# Fitting an antibody Fv to the helical face of TtuA

A tyrosine flanked by acidic side chains marked the site on TtuA, an HTH-type transcriptional regulator from Hyphomicrobiales. All structures and effects on binding described here were computational predictions, not measurements.

Target sequence: MQFGIVFMELRQLSYFVAVAEELHFGRAAMRVNIAQPALSTQVQALEKGLGVQLLTRSTRKVELTRAGEVFYDRCVRMLGELDLSAEMARAAGGGCWFPRRTEPVRRIISIEN

Starting Fv: VH: QVQLQESGPGLVAPSQSLSITCTVSGFSLTRFGVNWVRQPPGKGLEWLGMIWASGETSYNSALKSRLSISKDNSKSQVFLKMNSLHTDDTARYYCARSRMMNLAYWGQGTTVTVSS VL: DIVLTQSPASLSASVGETVTITCRASGNIDNMLAWYQQKQGKSPQLLVYYASRLLDGVPSRFSGSGSGTQYSLKINSLQPDDFGSYYCQHVSDSSTFGGGTKLEIK

The two are predicted to dock like this:
């Protein structure tokens, strides 16, 4: 197997999205419950791994680059799909994985089986 | 997919309080902030305030003493409360979700009339 | 607090014309400015953010420009669908809207 893919952590994507929506590292750090320097370091690590800047800090405010906007829209979709997938897995797992058969069934199973 | 819907009382008497609920779907309130904007009949847009994804709030300075914004993340609801209503508070009230702080998604709005 | 002065307050134009709407800020807002379109009876819709970036799906005949305290929205070759009201907004922790510009068909 060839490794041509940049290694990224899901927490880095969440941190980047938080910064993008707060446009403020301090508020974003509060939201994700870490220290502001750690948040900044993780976003910088994400940028380094991608080889592009996602944010500019040359203005008086935090702003997304064009690459940052593209990546943000994709991150929002990926994180949303992950959240939905986890919810669906929990619903299926909590749905009673018994055989068929018997009695007060709150819902059931048609696959398994 | 992203949807916002305002629900309010329609008609309210002066001096009473206004409560409006914004119910959202297609996104999490832990990831996106929500803004409140109103528009009096025939007039322009007025920003009222917002609640950030973090839970922190910001308000229009002219209205701050009468406004309260809160949310329930688990119910996907944002609440606007305004006290001491006047007839000048008659307006269409919108909630809107941010995209990098810009208001990219709007509800349809709900009309509130303040009258005796 | 930043005050936005939008001009003109109203404007009549014909299909095919090019119009420019301006928004002047009381202080430097570093391109933290958005433009919205509102058609009669509808909710506002975002057109431009960061002064000059078009939201995906907005026709390229719309363009935003400016810096510092002076900003403009230009609409080339007006279409029937472009008539309505336009608002600028200073995007901030304490946001404000301009007074609006009503664009009417001549």
């Amino acid at each position: 197997m060839q490794f041509g893919i940049v290694f990224m952590e899901l927490r880095q994507l969440s941190y980047f999205v938080a910064v993008a929506e707060e446009l403020h590292f301090g508020r974003a750090a509060m939201r994700v419950n870490i220290a502001q320097p750690a948040l900044s370091t993780q976003v910088q690590a994400l940028e380094k791994g991608l080889g592009v800047q996602l944010l500019t800090r040359s203005t008086r405010k935090v702003e997304l680059t064009r690459a940052g906007e593209v990546f943000y829209d994709r991150c929002v979709r990926m994180l949303g799909e992950l959240d939905l997938s986890a919810e669906m897995a929990r619903a299926a797992g909590g749905g009673c994985w018994f055989p068929r058969r018997t009695e007060p069934v709150r819902r059931i199973i048609s696959i398994e089986n | 997919q992203v949807q916002l819907q305002e629900s309010g009382p329609g008609l309210v008497a002066p001096s009473q309080s206004l409560s409006i609920t914004c119910t959202v779907s297609g996104f999490s309130l832990t990831r996106f902030g929500v803004n409140w904007v109103r528009q009096p009949p025939g007039k322009g847009l007025e920003w009222l305030g917002m609640i950030w994804a973090s839970g922190e709030t910001s308000y229009n300075s002219a209205l701050k003493s009468r406004l309260s914004i809160s949310k329930d993340n688990s119910k996907s609801q944002v609440f606007l409360k305004m006290n001491s209503l006047h007839t000048d508070d008659t307006a269409r009230y919108y909630c809107a979700r941010s995209r990098m702080m810009n208001l990219a998604y709007w509800g349809q709005g709900t009309t509130v009339t303040v009258s005796s | 607090d930043i005050v936005l002065t939008q001009s003109p307050a109203s404007l009549s134009a014909s299909v095919g014309e090019t119009v420019t709407i301006t928004c002047r800020a009381s202080g430097n807002i570093d391109n933290m400015l958005a433009w919205y379109q509102q058609k009669q009876g509808k909710s506002p819709q975002l057109l431009v953010y960061y002064a000059s970036r078009l939201l995906d799906g907005v026709p390229s005949r719309f363009s935003g420009s400016g810096s510092g305290t002076q900003y403009s929205l230009k609409i080339n070759s007006l279409q029937p669908d472009d008539f309505g009201s336009y608002y600028c907004q200073h995007v901030s922790d304490s946001s404000t809207f301009g007074g609006g510009t009503k664009l009417e068909i001549k």

Numbering runs sequentially along each chain. Binder residues are labelled heavy or light, and all others belong to the target.

In the starting model, CDR-H3 lay against that tyrosine, target Y72, and CDR-H1 reached V76, L79 and D83 along the same helix. CDR-H2 met target E22 and R27, while CDR-L2 faced E63 and E69. Each mutant was compared with its parent, the best design up to that point.

## Mutant 1

Predicted binding improved with heavy F32->V + W52->V + M100->F. Heavy F100, in CDR-H3, kept the methionine's contacts with target L64, E69 and Y72 but lost a backbone hydrogen bond to E21. A flat ring plausibly suited this leucine and tyrosine surface.

Heavy V32 still touched target E21 and V76, heavy V52 gave up the tryptophan's contacts with E22 and R27, and heavy T30 gained a hydrogen bond to D83. No substitution could be credited alone, and all three entered the new parent.

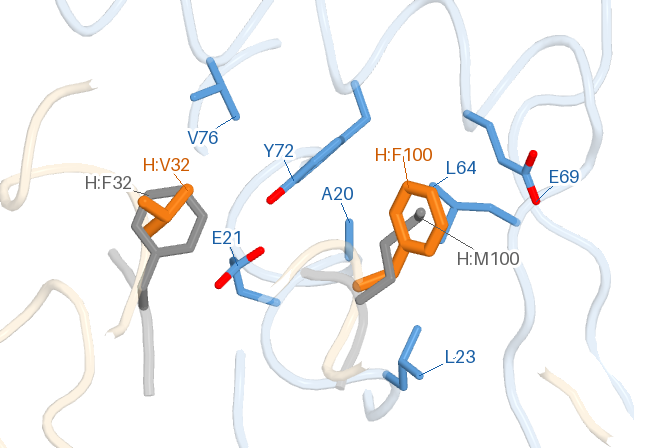
Heavy M100->F and F32->V near target E21, L64, Y72 and V76, with old side chains gray, new ones orange and target residues blue. Here and below, any dashes link polar atoms that lie close in one sampled model; the text follows the consensus of the predictions, so the two can differ.

## Mutant 2

Relative to the parent, heavy R97->V made the Fv a far poorer predicted binder. The arginine, at the base of CDR-H3, had only grazed target Y72 and V76, yet the mutant could not be placed reliably. Such slight contacts did not explain the loss; the arginine may have supported the loop's shape. The parent was kept.

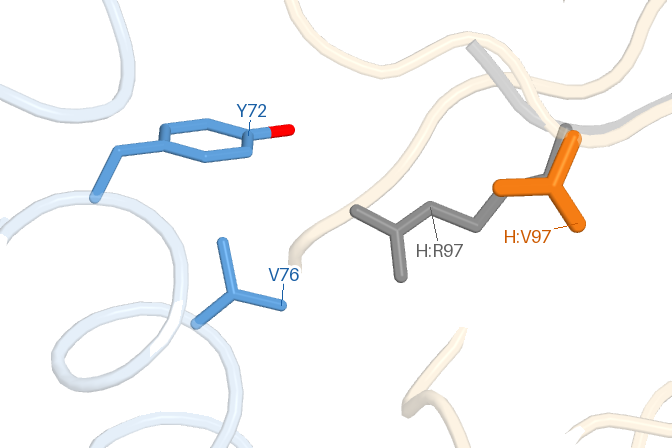
Heavy R97->V, laid onto the parent's pose, beside target Y72 and V76.

## Mutant 3

Light S92->L was thought to leave the Fv much less able to bind. Neither residue at this CDR-L3 position made lasting contact with the target. The Fv shifted and heavy S98 lost its hydrogen bond to target E21, suggesting an indirect effect. The mutant was set aside.

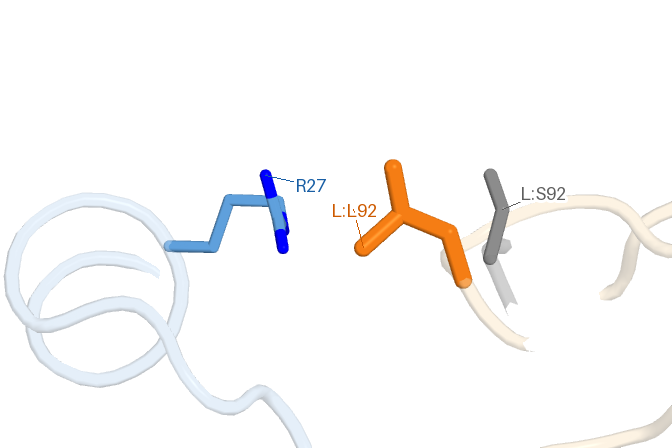
Light S92->L near target R27.

## Mutant 4

The light Y49->K mutant was predicted to bind far worse. This framework tyrosine had rested against target E69 and hydrogen-bonded to it, whereas lysine yielded no dependable complex. Although its charge complemented the glutamate, a flexible lysine probably could not replace the ring and its firmly positioned hydroxyl. The tyrosine stayed.

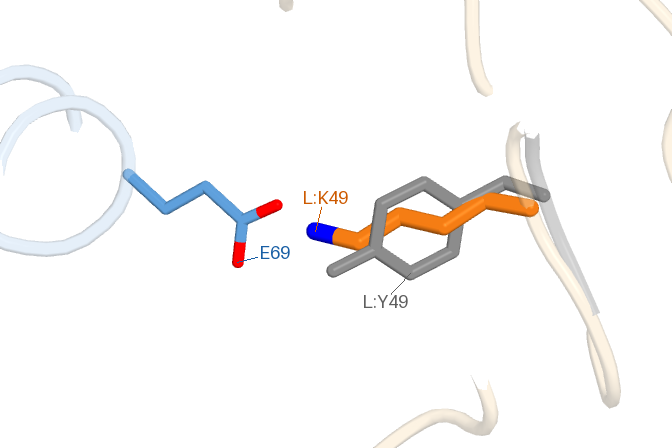
Light Y49->K, laid onto the parent's pose, beside target E69.

## Mutant 5

For predicted binding, heavy S28->F + heavy G33->S + light S92->L was roughly neutral. In CDR-H1, heavy S28 had merely brushed target G80 and D83, but phenylalanine covered R77, G80, E81 and L84. Heavy S33 lacked the glycine's backbone hydrogen bond to target E21, and light L92 found no partner.

As the Fv shifted, heavy T30 traded its hydrogen bond to target D83 for one to the G80 backbone, and heavy V32 left E21 and V76. Gains and losses may have cancelled, and the parent stood.

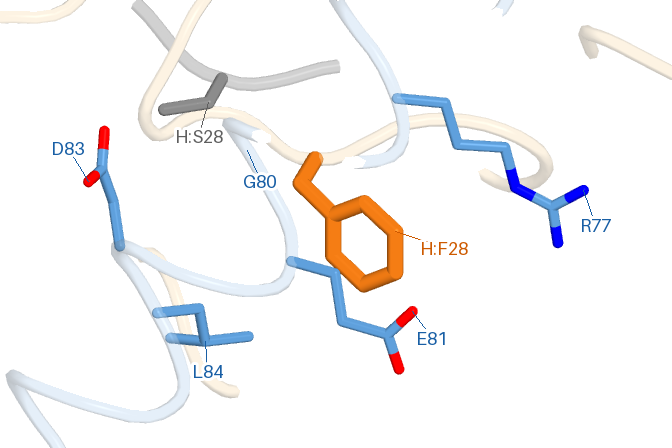
Heavy S28->F among target R77, G80, E81, D83 and L84.

## Mutant 6

Predicted binding worsened sharply with heavy F100->I. The ring had lain against target L64, E69 and Y72, and with isoleucine the Fv had no credible placement. Methionine and phenylalanine had both reached these residues, so the shorter, β-branched side chain probably had the wrong shape despite being hydrophobic. Phenylalanine was retained.

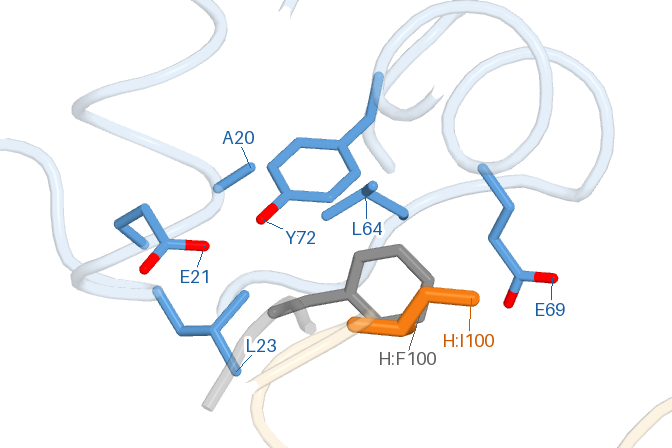
Heavy F100->I, laid onto the parent's pose, near target L64, E69 and Y72.

## Mutant 7

Heavy S28->F + heavy M101->R + light S92->L + light S95->G made the Fv a better predicted binder than its parent. In CDR-H3, heavy M101 had simply touched target E22 and L23. Arginine kept the L23 contact, formed a salt bridge with E22 and hydrogen-bonded to the E21 backbone, though it approached the like-charged R27.

Heavy F28 covered target G80, E81 and L84, where glycine's missing side chain presumably left room for a ring. Light L92 skimmed target E22, L23 and R27, and light G95 made no contact. Heavy S98 again lost its bond to target E21, so that loss alone was unlikely to explain mutant 3. The four substitutions, whose contributions could not be separated, were carried forward.

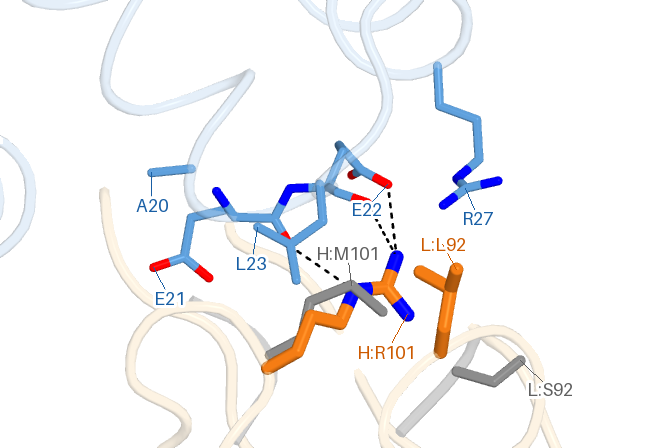
Heavy M101->R and light S92->L near target E21, E22, L23 and R27.

## Mutant 8

Heavy F28->N + T30->Y + S54->I was expected to leave the Fv less able to bind. Heavy N28 hydrogen-bonded to the target G80 backbone but abandoned E81 and L84. Heavy Y30 lay against target D83 and L84 without the threonine's hydrogen bond to D83. In CDR-H2, heavy I54 reached E112 and N113 in the target's C-terminal tail, where serine had touched nothing. The new contacts apparently did not repay those lost, and the parent remained.

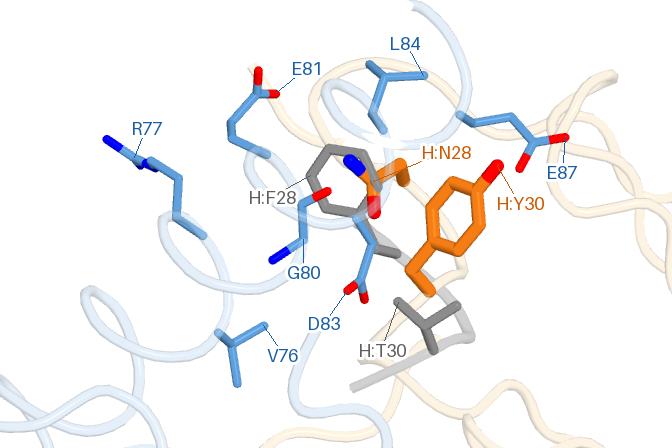
Heavy F28->N and T30->Y beside target G80, E81, D83 and L84.

## Mutant 9

The heavy G33->Q + heavy R99->S + heavy F100->Y + light N31->S mutant bound far worse in the model. The Fv adopted a different orientation, with heavy Q33 and S99 grazing the target's tail. The salt bridge from heavy R99 to target D73 was gone, heavy Y100 only brushed A20 and Y72, and light S31 lost a faint contact with K61. Disruption of CDR-H3 was a plausible but unisolated cause. Nothing was carried forward.

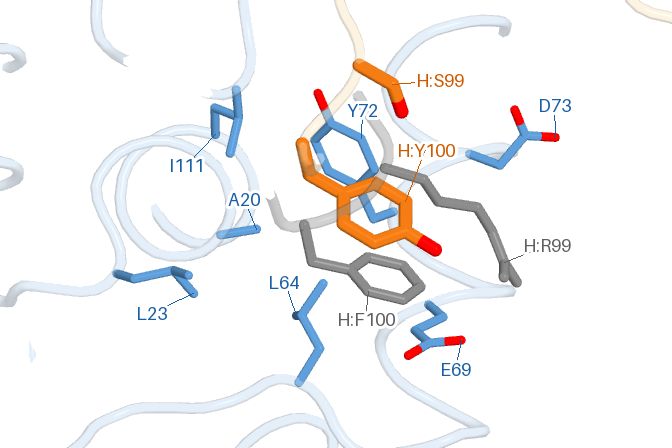
Heavy F100->Y and R99->S near target A20, L64, Y72 and D73.

## Mutant 10

For predicted binding, heavy R99->K + heavy R101->H + light Y49->L + light R53->Y was strongly detrimental. The Fv docked differently. Heavy K99, though still positive, left target Y72 and D73, and heavy H101 lost the E22 salt bridge.

Light L49 could not hydrogen-bond to target E69, while light Y53 touched L23 and E63 in place of the arginine's salt bridges to E63 and E69. Losing so many partners for the target's acidic residues probably undid the interface, and the parent was kept.

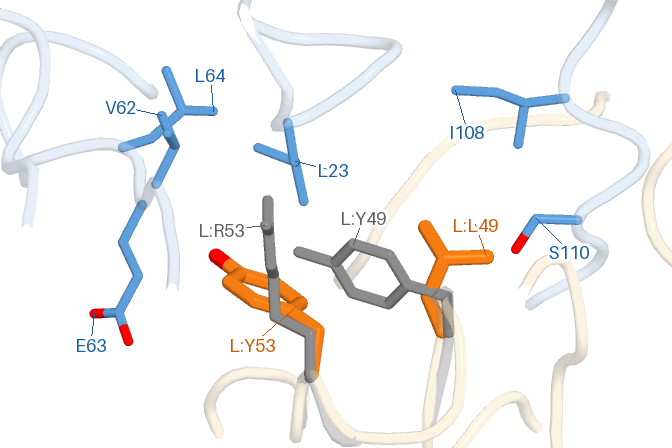
Light R53->Y and Y49->L, with the parent laid onto the new pose, near target L23, E63, L64 and I108.

## Mutant 11

Predicted binding fell steeply with heavy V32->H + A53->W + S98->L + R101->L, and no reliable complex emerged. Leucine at heavy 101 could not pair with target E22. The other substitutions enlarged small residues: heavy V32 against target V76, heavy S98 close to Y72, and heavy A53, which had no steady partner. Crowding or the lost charge could have been responsible. The mutant was discarded.

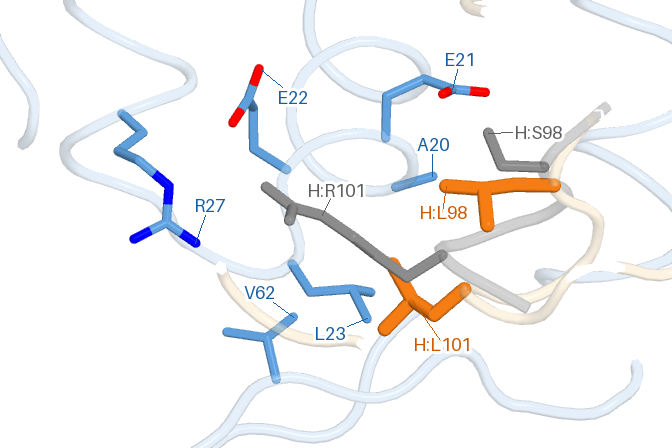
Heavy R101->L and S98->L, laid onto the parent's pose, near target E21, E22, L23 and R27.

## Mutant 12

Compared with the parent, heavy R101->W made the Fv a poorer predicted binder. Tryptophan leaned on target E21 but lost the E22 salt bridge, the backbone hydrogen bond and the L23 contact. The Fv shifted, and heavy R31 parted from target S14 and V76. This single substitution suggested that a long, positive side chain suited the acidic patch better than a bulky ring. Arginine stayed.

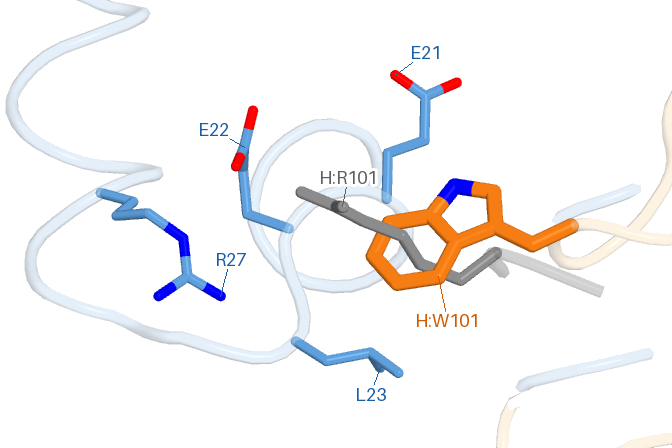
Heavy R101->W beside target E21, E22, L23 and R27.

## Mutant 13

Heavy G33->S was thought to leave the Fv better able to bind. The glycine had made no steady contact in this parent, whereas serine hydrogen-bonded to target E21 through both backbone and side chain. Heavy E56 also came against target R31. A small hydroxyl evidently suited the glutamate, though the same serine had missed it in mutant 5, so the benefit probably depended on its surroundings. This mutant became the parent.

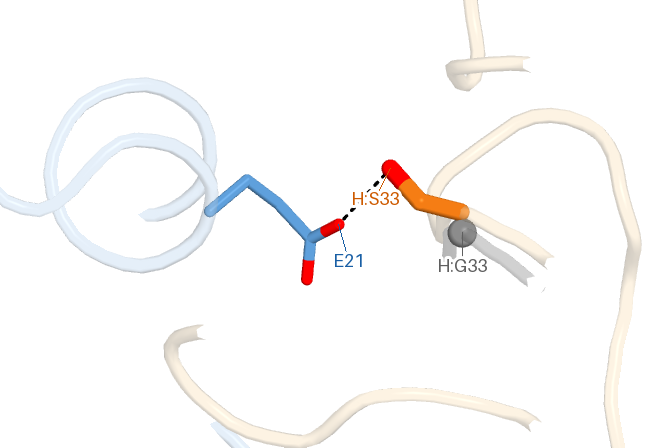
Heavy G33->S beside target E21.

## Mutant 14

The heavy R31->E + heavy S33->E + light D30->E + light Y50->L mutant was predicted to bind far worse and could not be placed with confidence. Heavy R31 had formed a salt bridge with target D83 and a hydrogen bond with S14, and heavy S33 had bonded to E21. Glutamates there would have set acid against acid, a likely source of repulsion. Light D30 had only skirted target R60 and K61, but light Y50 had touched E63 and bonded to the L64 backbone. The parent stood.

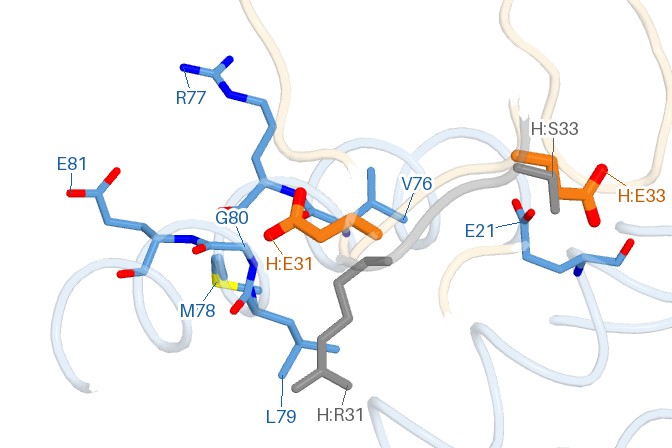
Heavy R31->E and S33->E, laid onto the parent's pose, near target E21, V76 and L79.

## Mutant 15

Heavy V32->W + heavy R97->V + light D30->E + light Y50->V was highly detrimental to predicted binding, leaving no trustworthy complex. Tryptophan added bulk beside target V76, light V50 lacked the tyrosine's means of reaching E63 and L64, and light D30 had been peripheral. Heavy R97->V had already been damaging alone in an earlier parent, so little could be inferred about the others. None was kept.

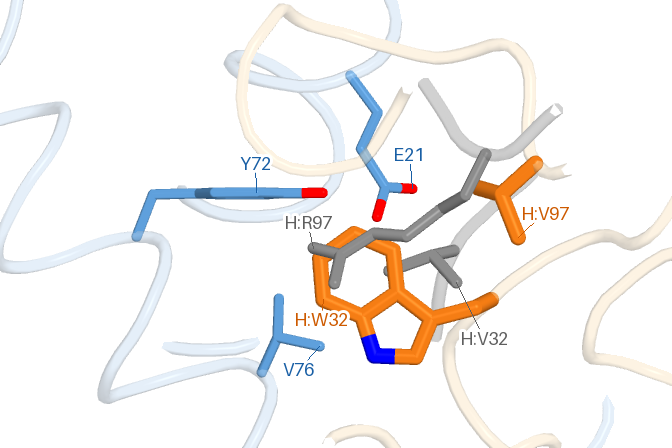
Heavy V32->W and R97->V near target E21, Y72 and V76.

## Mutant 16

Predicted binding worsened greatly with heavy V32->L + S98->F + R99->H. Heavy L32 still met target V76, but heavy F98 lost the serine's faint contacts with E21 and Y72. Heavy H99, shorter than arginine and mostly uncharged, held neither target Y72 nor D73. Heavy V52 and E56 also left target R31. The missing D73 salt bridge was a likely contributor, and the parent was retained.

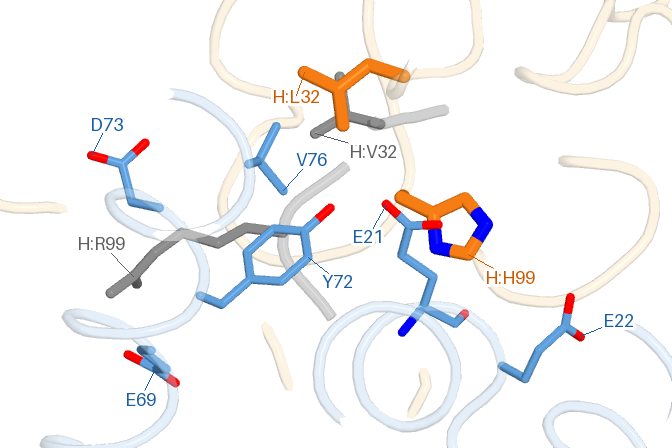
Heavy V32->L and R99->H near target Y72, D73 and V76.

## Mutant 17

Relative to the parent, heavy V52->I + light Y49->R + light R53->L gave a poorer predicted binder. Heavy I52 lost the valine's contact with target R31. Light R49 and L53 only skimmed the region around target L23, surrendering the hydrogen bond to E69 and the salt bridges to E63 and E69. The Fv shifted, and heavy S33 lost its backbone bond to target E21. As with lysine earlier, positive charge at light 49 did not appear to replace tyrosine. The mutant was not adopted.

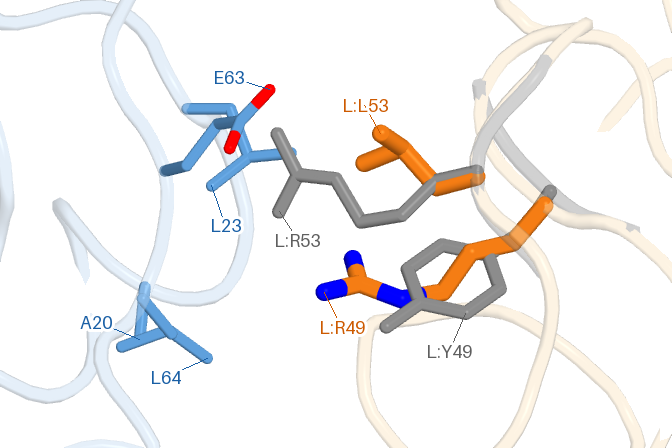
Light R53->L and Y49->R, with the parent laid onto the new pose, near target A20, L23, E63 and L64.

## What the target asked of a binder

The best design was mutant 13, which carried heavy S28->F + F32->V + G33->S + W52->V + M100->F + M101->R and light S92->L + S95->G. It was predicted to bind far better than the starting Fv, with a confidently modelled interface.

Final Fv: VH: QVQLQESGPGLVAPSQSLSITCTVSGFFLTRVSVNWVRQPPGKGLEWLGMIVASGETSYNSALKSRLSISKDNSKSQVFLKMNSLHTDDTARYYCARSRFRNLAYWGQGTTVTVSS VL: DIVLTQSPASLSASVGETVTITCRASGNIDNMLAWYQQKQGKSPQLLVYYASRLLDGVPSRFSGSGSGTQYSLKINSLQPDDFGSYYCQHVLDSGTFGGGTKLEIK

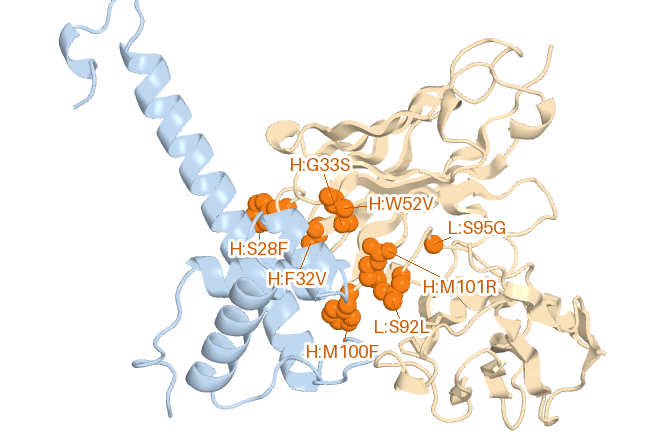
The final complex, with the target pale blue, the Fv pale orange and side chains that differ from the start shown as orange spheres.

The predictions favored a hydrophobic center surrounded by partners for the target's acidic residues. Single substitutions gave the clearest evidence: phenylalanine at heavy 100 against target L64 and Y72, arginine at heavy 101 for E22, serine at heavy 33 for E21, and tyrosine at light 49 for E69. Heavy R97 also mattered despite making little contact.

Combined substitutions gave weaker support to arginines at heavy 31, heavy 99 and light 53, facing target D83, D73 and E63/E69 respectively. They likewise favored a ring at heavy 28 over target G80 and L84, threonine at heavy 30 for D83, and tyrosine at light 50 beside E63 and L64.

The predictions argued against isoleucine at heavy 100, tryptophan at heavy 101 and positive charge in place of light Y49. Less directly, they discouraged acids facing target E21 or D83, and bulk at heavy 98. Light L92 was acceptable only alongside other changes, so a side chain had to be judged together with its neighbors.